Redesigning a minibinder against an ASCH domain protein

The target is an ASCH domain-containing protein, or possibly one domain of it, from Bacillales incertae sedis. Its binding site combines helices, strands and loops, with both hydrophobic and charged side chains.

Target sequence: MPEFRCISIDQPYAYLIAVGAKTIEVRSWKTRHRGPLVIAATARSWSADTEEGTRLTLPGGIAVGIVDLVDVRPFLREDVEAAYMLEEDYEEGYFAWVLENARPIRPFPIRGQQGLYRCTFDPEYITPDELDALLVKETPSSGKSRSR

The binder has 65 residues and two helices. Its starting sequence: MKFKFDLVFSGGQSEKQIYLTTIRLLAFMINQLEKNPDADEDQKRRYESIYNEAVRKYKKAAEEE

In silico complex, binder last:
Amino acid sequence: MPEFRCISIDQPYAYLIAVGAKTIEVRSWKTRHRGPLVIAATARSWSADTEEGTRLTLPGGIAVGIVDLVDVRPFLREDVEAAYMLEEDYEEGYFAWVLENARPIRPFPIRGQQGLYRCTFDPEYITPDELDALLVKETPSSGKSRSR
Amino acid sequence: MKFKFDLVFSGGQSEKQIYLTTIRLLAFMINQLEKNPDADEDQKRRYESIYNEAVRKYKKAAEEE
Repeated sequence: MPEFRCISIDQPYAYLIAVGAKTIEVRSWKTRHRGPLVIAATARSWSADTEEGTRLTLPGGIAVGIVDLVDVRPFLREDVEAAYMLEEDYEEGYFAWVLENARPIRPFPIRGQQGLYRCTFDPEYITPDELDALLVKETPSSGKSRSR
Repeated sequence: MKFKFDLVFSGGQSEKQIYLTTIRLLAFMINQLEKNPDADEDQKRRYESIYNEAVRKYKKAAEEE
């Protein structure tokens, strides 16, 4: 089984990287690593409720995609949109990790770690639509009232 | 009136940033559903509801700055 370098990122940002929407990851530290980088969602899930009393969830604790890390350079104000940040959140002294060739994978359970760690598994590449179907969960917000 | 919009904060983000991220996430997801001829219309409507609520909250947060 191949070995990869891996990084943990909070949802929904891990999902957005895996589908190619977020192309800049911002970190206070840099690396010499280039090439394949596994994107793992941290244990923290993301959720939102609907008016209809359902909850949408993006789960954590899983690897969701592989990208190519092509550059690590100073984070610039013009990187803010690609990083999914606001103009007012820009700060000097951070690094932009430039990501390309996003490839969703079948969600694979992974124990996240700090920094840039190693993981070993056989990735199954899937489409963004398949990732969405596997990853986005819809559950009742108050589930007992619907079970009769 | 029973709108319940409950976002889990992550990374110490501002209220405005959380709503903008939700808007951009849902815009992407709705666009993907529109490209799929077999997409569930009820799913699209639910995503649009979340999107529209996030837009309202974002505009309110931006005006109060």

All structures and binding effects here are computed, not measured. Each mutant is built from and compared with the parent, the best design so far, initially the starting sequence.

1. True or false: L25A changes predicted binding very little. Result: False; it deteriorates. The binder's Leu25, in the first helix, rests against the target's Pro12, Tyr15, Leu16 and Trp46. Alanine is probably too short to fill this hydrophobic pocket, and the mutant cannot be placed reliably on the target.

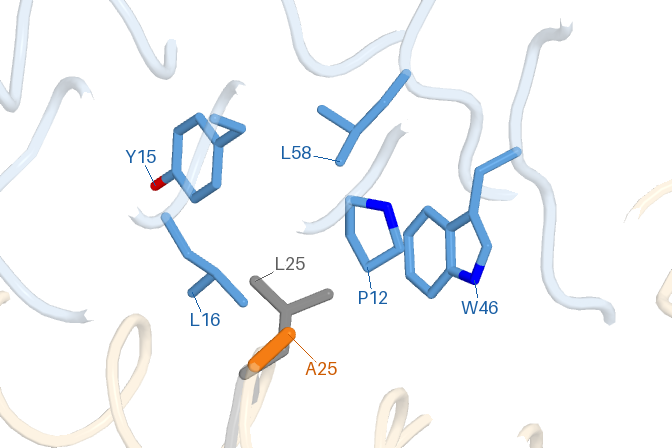
L25A beside target Pro12, Tyr15, Leu16 and Trp46, with the old side chain gray, the new one orange and target residues blue. Only one of the repeated predictions is pictured each time, with dashes for its possible hydrogen bonds; the text counts only contacts that most of the models share.

2. What is the verdict on R24E? Result: Predicted to be detrimental. The binder's Arg24, also in the first helix, donates a hydrogen bond to the backbone of target Glu81 and lies against target Tyr84. Glutamate cannot donate that bond and would bring negative charge toward an acidic residue, which may explain why no dependable binding mode emerges.

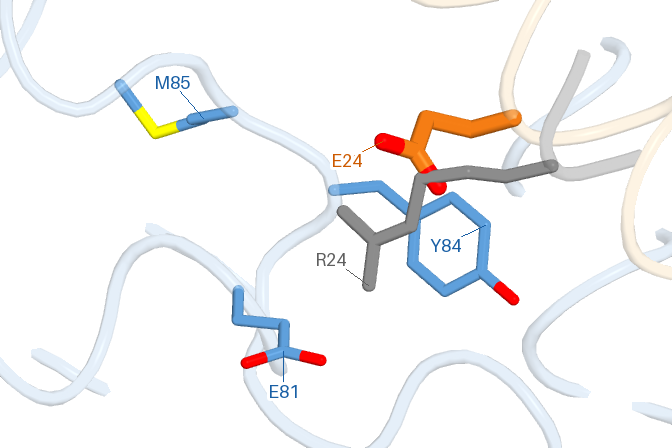
R24E with target Glu81, Tyr84 and Met85.

3. Would the binder bind better or worse after S10E/Y47I? Result: Worse, by prediction. In the parent, the binder's loop residue Ser10 only grazes target Asp10 and Arg44, while Tyr47, in its second helix, covers target Leu56 and Val136. The mutant's position is uncertain. Losing the broad ring could matter, as could the added charge, but the two effects cannot be separated.

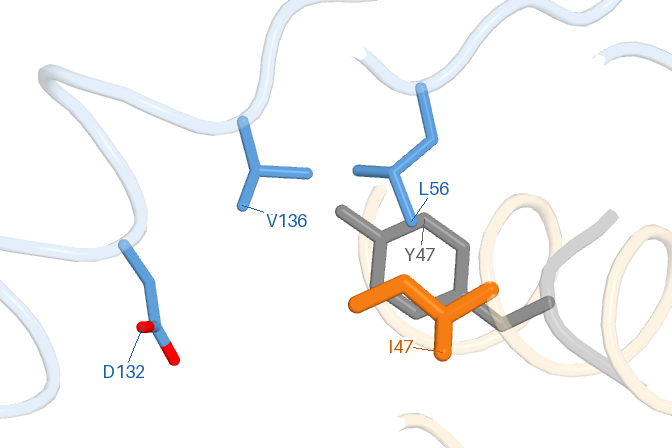
Y47I with target Leu56, Asp132 and Val136.

4. Is Q17F/E65R a weaker or stronger partner for the target? Result: Apparently neither; predicted binding is similar. In the binder's first helix, Phe17 keeps the glutamine's contact with target Leu86 but loses its hydrogen bond to target Asp89. At the binder's C-terminus, Arg65 removes an acid that sat near target Glu88, yet finds no lasting partner. The binder shifts, and gain and loss may cancel. The parent stays.

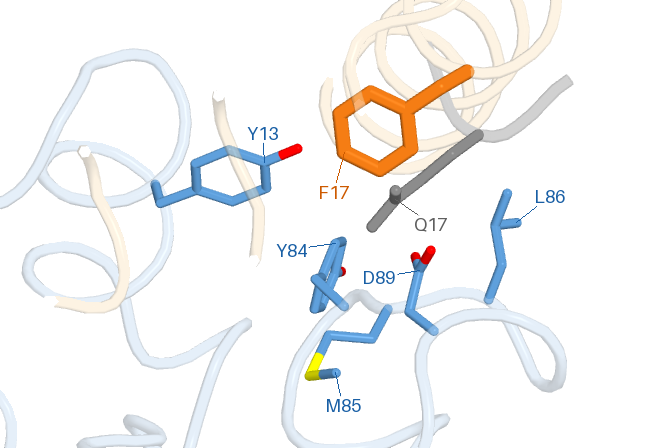
Q17F with target Tyr13, Leu86 and Asp89.

5. Is M29N worse at binding than the parent? Result: Yes, it is predicted to be worse. From the first helix, the binder's Met29 reaches target Val136. Asparagine is shorter and polar, presumably a poor match for that nonpolar neighbour, and the modelled complex becomes unreliable.

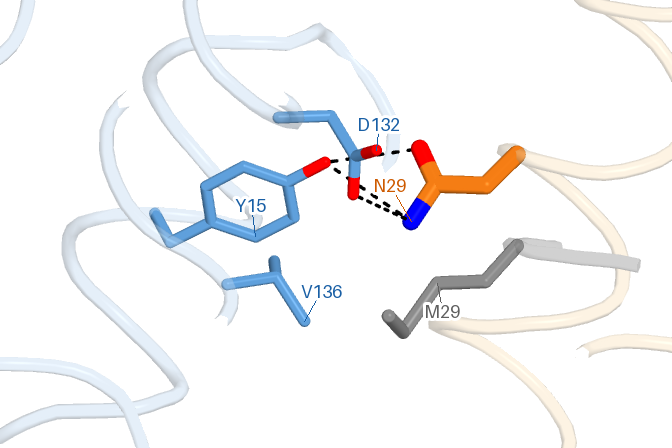
M29N with target Tyr15, Asp132 and Val136.

6. Suppose someone swaps in I50L. Is that an upgrade? Result: No, a predicted downgrade. The binder's Ile50, in the second helix, fits against target Thr50 and Leu56. Leucine is just as large and hydrophobic but branches farther from the backbone. It yields no trustworthy arrangement, suggesting that shape matters here.

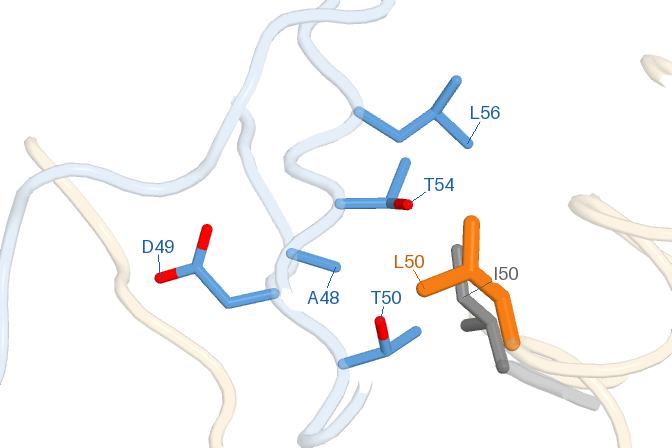
I50L with target Ala48, Thr50 and Leu56.

7. True or false: R24Y leaves predicted binding nearly unchanged. Result: False; it declines. A tyrosine on the binder could in principle stack on target Tyr84, but the mutant finds no convincing placement. The rigid ring probably cannot reproduce arginine's hydrogen bond to the target's Glu81 backbone.

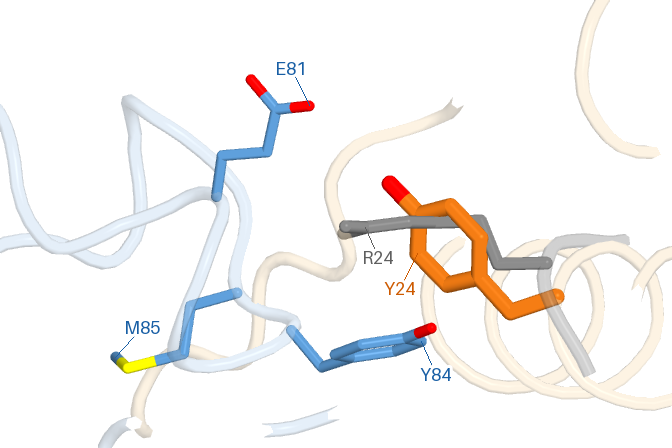
R24Y laid onto the parent's pose, with target Glu81, Tyr84 and Met85.

8. And the verdict on R24P? Result: Detrimental, in the prediction. Proline lacks both the reach and the hydrogen-bond donors that the binder's Arg24 offers target Tyr84 and Glu81, and it may kink the helix. The docking is uncertain, as with glutamate and tyrosine, pointing to the missing arginine as the shared cause.

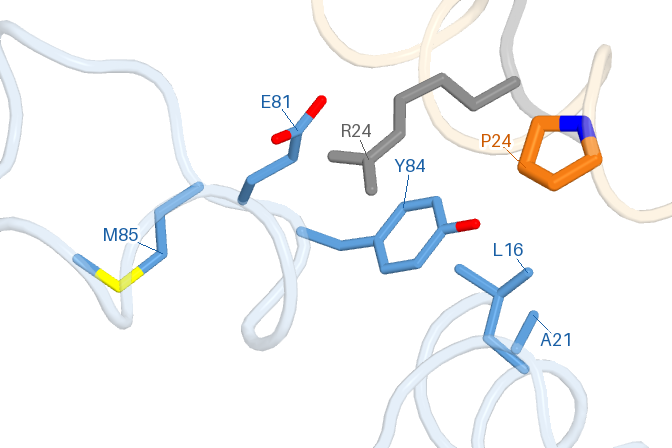
R24P with target Glu81, Tyr84 and Met85.

9. Does the binder bind better or worse after T22I? Result: Worse, the prediction suggests. The binder's Thr22, in the first helix, touches target Trp46. Isoleucine would seem to suit a tryptophan, yet no clear binding mode appears. Its extra bulk may not fit, though the contacts do not settle this.

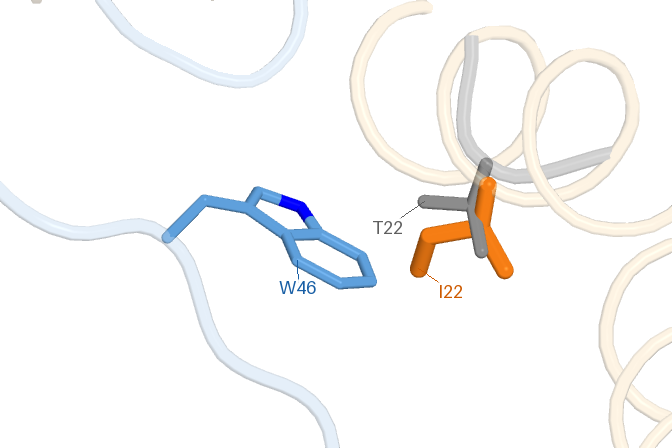
T22I laid onto the parent's pose, with target Trp46.

10. Is V8F/K16Y a weaker or stronger partner? Result: Weaker, as computed. The binder's loop residue Val8 has no persistent target contact, whereas Lys16, in its first helix, lies on target Leu86 and forms a salt bridge with target Glu88. The mutant cannot be positioned with confidence. Losing the salt bridge is a plausible cause, but the larger loop residue may also contribute.

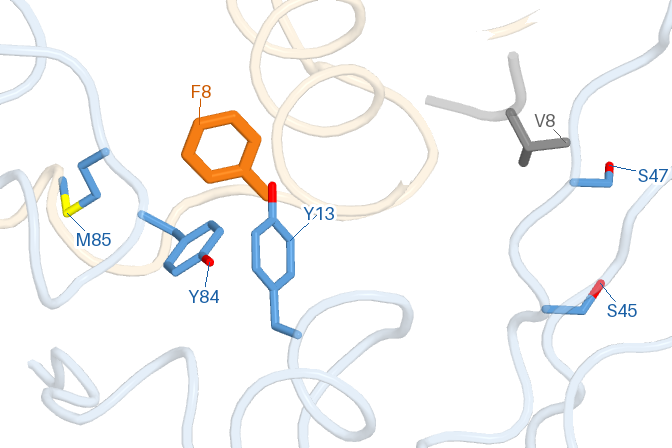
V8F laid onto the parent's pose, with target Tyr13, Tyr84 and Met85.

11. Does Y47P bind less well than the parent? Result: Yes, it is expected to. Proline removes the binder's ring from target Leu56 and Val136 and may distort the second helix. Either could account for the poorly defined complex.

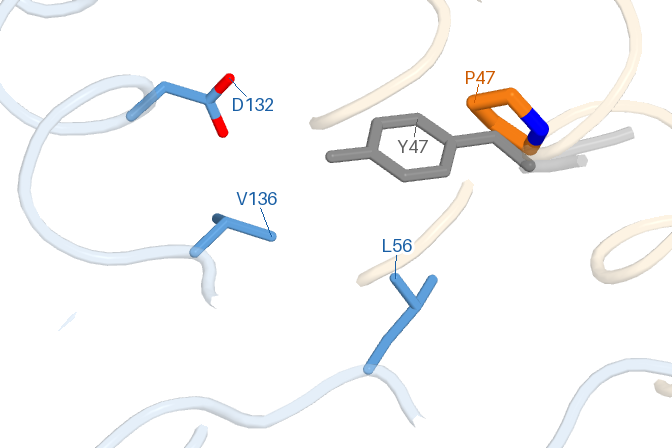
Y47P laid onto the parent's pose, with target Leu56 and Val136.

12. Suppose Y47N is swapped in. Would binding benefit? Result: No, it is a modelled downgrade, again without a dependable placement. Small, polar asparagine is ill suited to covering target Leu56 and Val136. All the mutants at binder position 47 lack the large aromatic surface, which is probably what this patch needs.

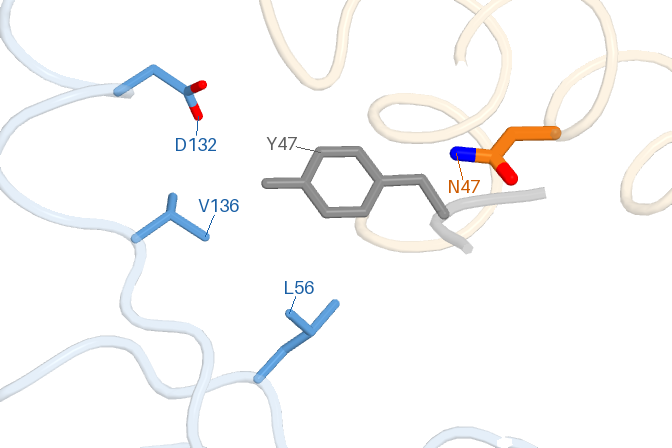
Y47N laid onto the parent's pose, with target Leu56 and Val136.

13. True or false: Q32R has little effect on predicted binding. Result: False; it improves greatly. The binder's Gln32, late in the first helix, only brushes target Pro128 and Asp129. Arginine lies against Pro128, hydrogen-bonds to target Tyr15 and forms salt bridges with target Asp129 and Asp132. Its length and positive charge appear well matched to this acidic patch. Elsewhere, binder Asp6 gains a hydrogen bond to the backbone of target Ser28. This mutant becomes the parent.

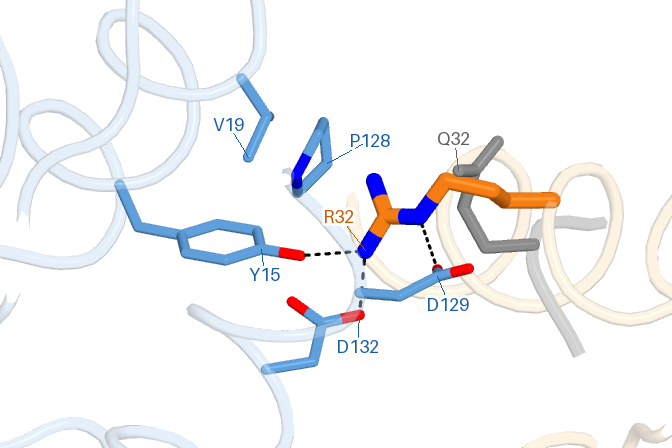
Q32R with target Tyr15, Pro128, Asp129 and Asp132.

14. What is the verdict on T21V? Result: Predicted to be beneficial. The binder's Thr21, in the first helix, contacts target Pro12 and Tyr13 and hydrogen-bonds to the latter. Valine gives up that bond, keeps both contacts and adds target Tyr84, so a methyl group seems to suit these rings better than a hydroxyl. The binder also shifts: its Met1 meets target Asp49, its Met29 meets target Tyr15, and its Asp6 loses hydrogen bonds to target Ser28. T21V joins Q32R in the parent.

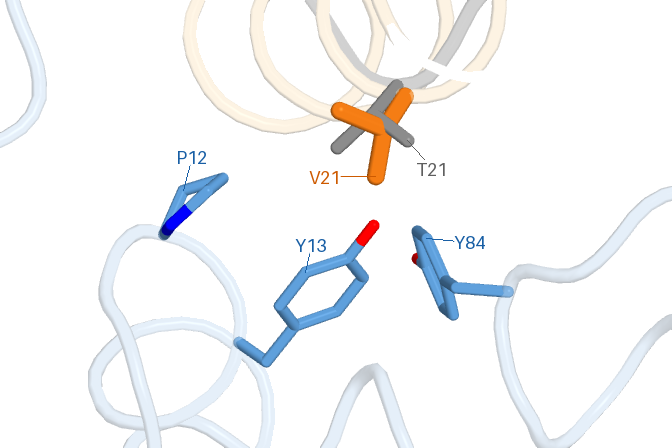
T21V with target Pro12, Tyr13 and Tyr84.

15. Would binding be better or worse after L7K/L25R? Result: Far worse, by prediction. The binder's loop residue Leu7 scarcely meets target Arg44, but its Leu25 nestles among target Pro12, Tyr15, Leu16, Trp46 and Leu58. No credible complex emerges. Burying a charge in that pocket is the likely problem, although lysine near target Arg44 could add to it.

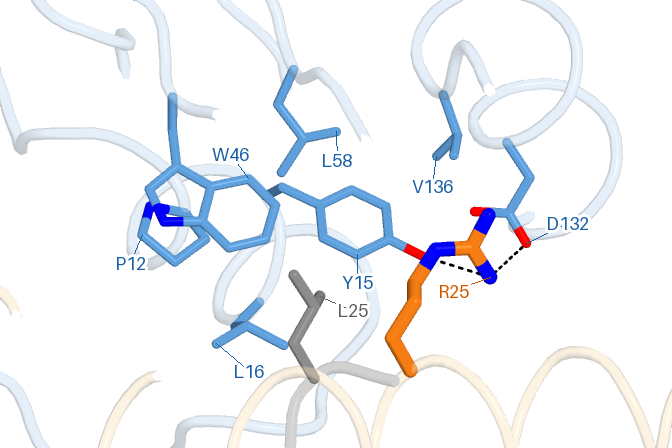
L25R with target Pro12, Tyr15, Leu16, Trp46 and Leu58.

16. Is E53M a weaker or stronger partner? Result: Weaker, the modelling indicates. The binder's Glu53, in the second helix, has no regular target contact, and methionine merely skims target Asp49. The binder moves and its Met1 loses contact with Asp49. A hydrophobic side chain seems to gain little here, but these small changes do not fully explain the decline.

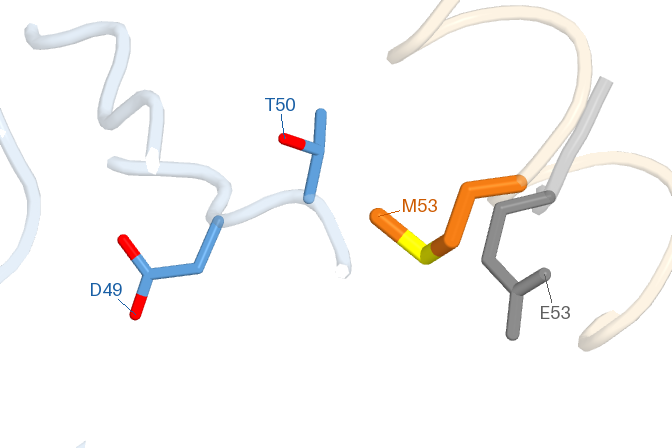
E53M with target Asp49 and Thr50.

17. Is L7D/L20Y worse at binding than the parent? Result: No, it is predicted to be better. In the binder's first helix, Leu20 touches only target Leu86, whereas Tyr20 spreads across target Tyr84, Met85 and Leu86. Binder Asp7 loses leucine's faint contact with target Arg44 and holds no other. As the binder shifts, its Tyr58 gains target Leu86, while its Met1 leaves target Asp49 and its Gln43 loses a hydrogen bond to target Glu138. The wider aromatic contact is a plausible explanation, but neither replacement is tested alone. Both are kept.

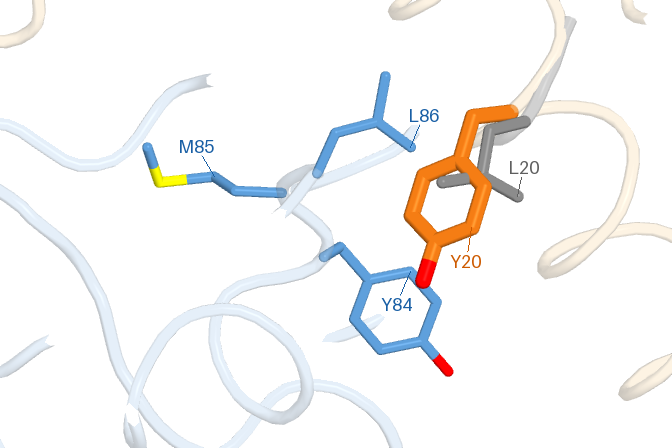
L20Y with target Tyr84, Met85 and Leu86.

The best design overall is L7D/L20Y/T21V/Q32R, predicted to bind far better than the start, with a confidently modelled interface.

Final sequence: MKFKFDDVFSGGQSEKQIYYVTIRLLAFMINRLEKNPDADEDQKRRYESIYNEAVRKYKKAAEEE

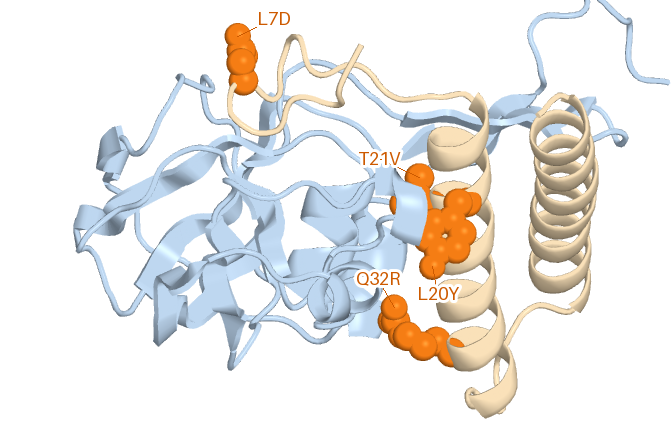
The final complex, with the target pale blue, the binder pale orange and side chains that differ from the start as orange spheres.

For this target, the predictions favor a first helix that combines fitted hydrophobic side chains with well-placed arginines. Binder Leu25 fills the pocket around target Trp46, with modestly sized Thr22 alongside. Binder Val21 suits target Pro12, Tyr13 and Tyr84, and Met29 supplies nonpolar reach to target Val136. Binder Arg24 engages the target's Glu81 backbone, and Arg32, the largest gain, pairs with target Asp129 and Asp132. Binder Tyr20 over target Tyr84 to Leu86 and Lys16 beside target Glu88 also look useful, though both are tested only in double mutants. In the second helix, the predictions favor aromatic Tyr47 and beta-branched Ile50 against target Leu56.

They argue against shrinking or charging binder position 25, replacing Arg24, putting short polar residues at 29 or 47, and introducing proline at helical contacts. Hydrophobicity alone is not enough: T22I, I50L and E53M are all predicted to weaken binding.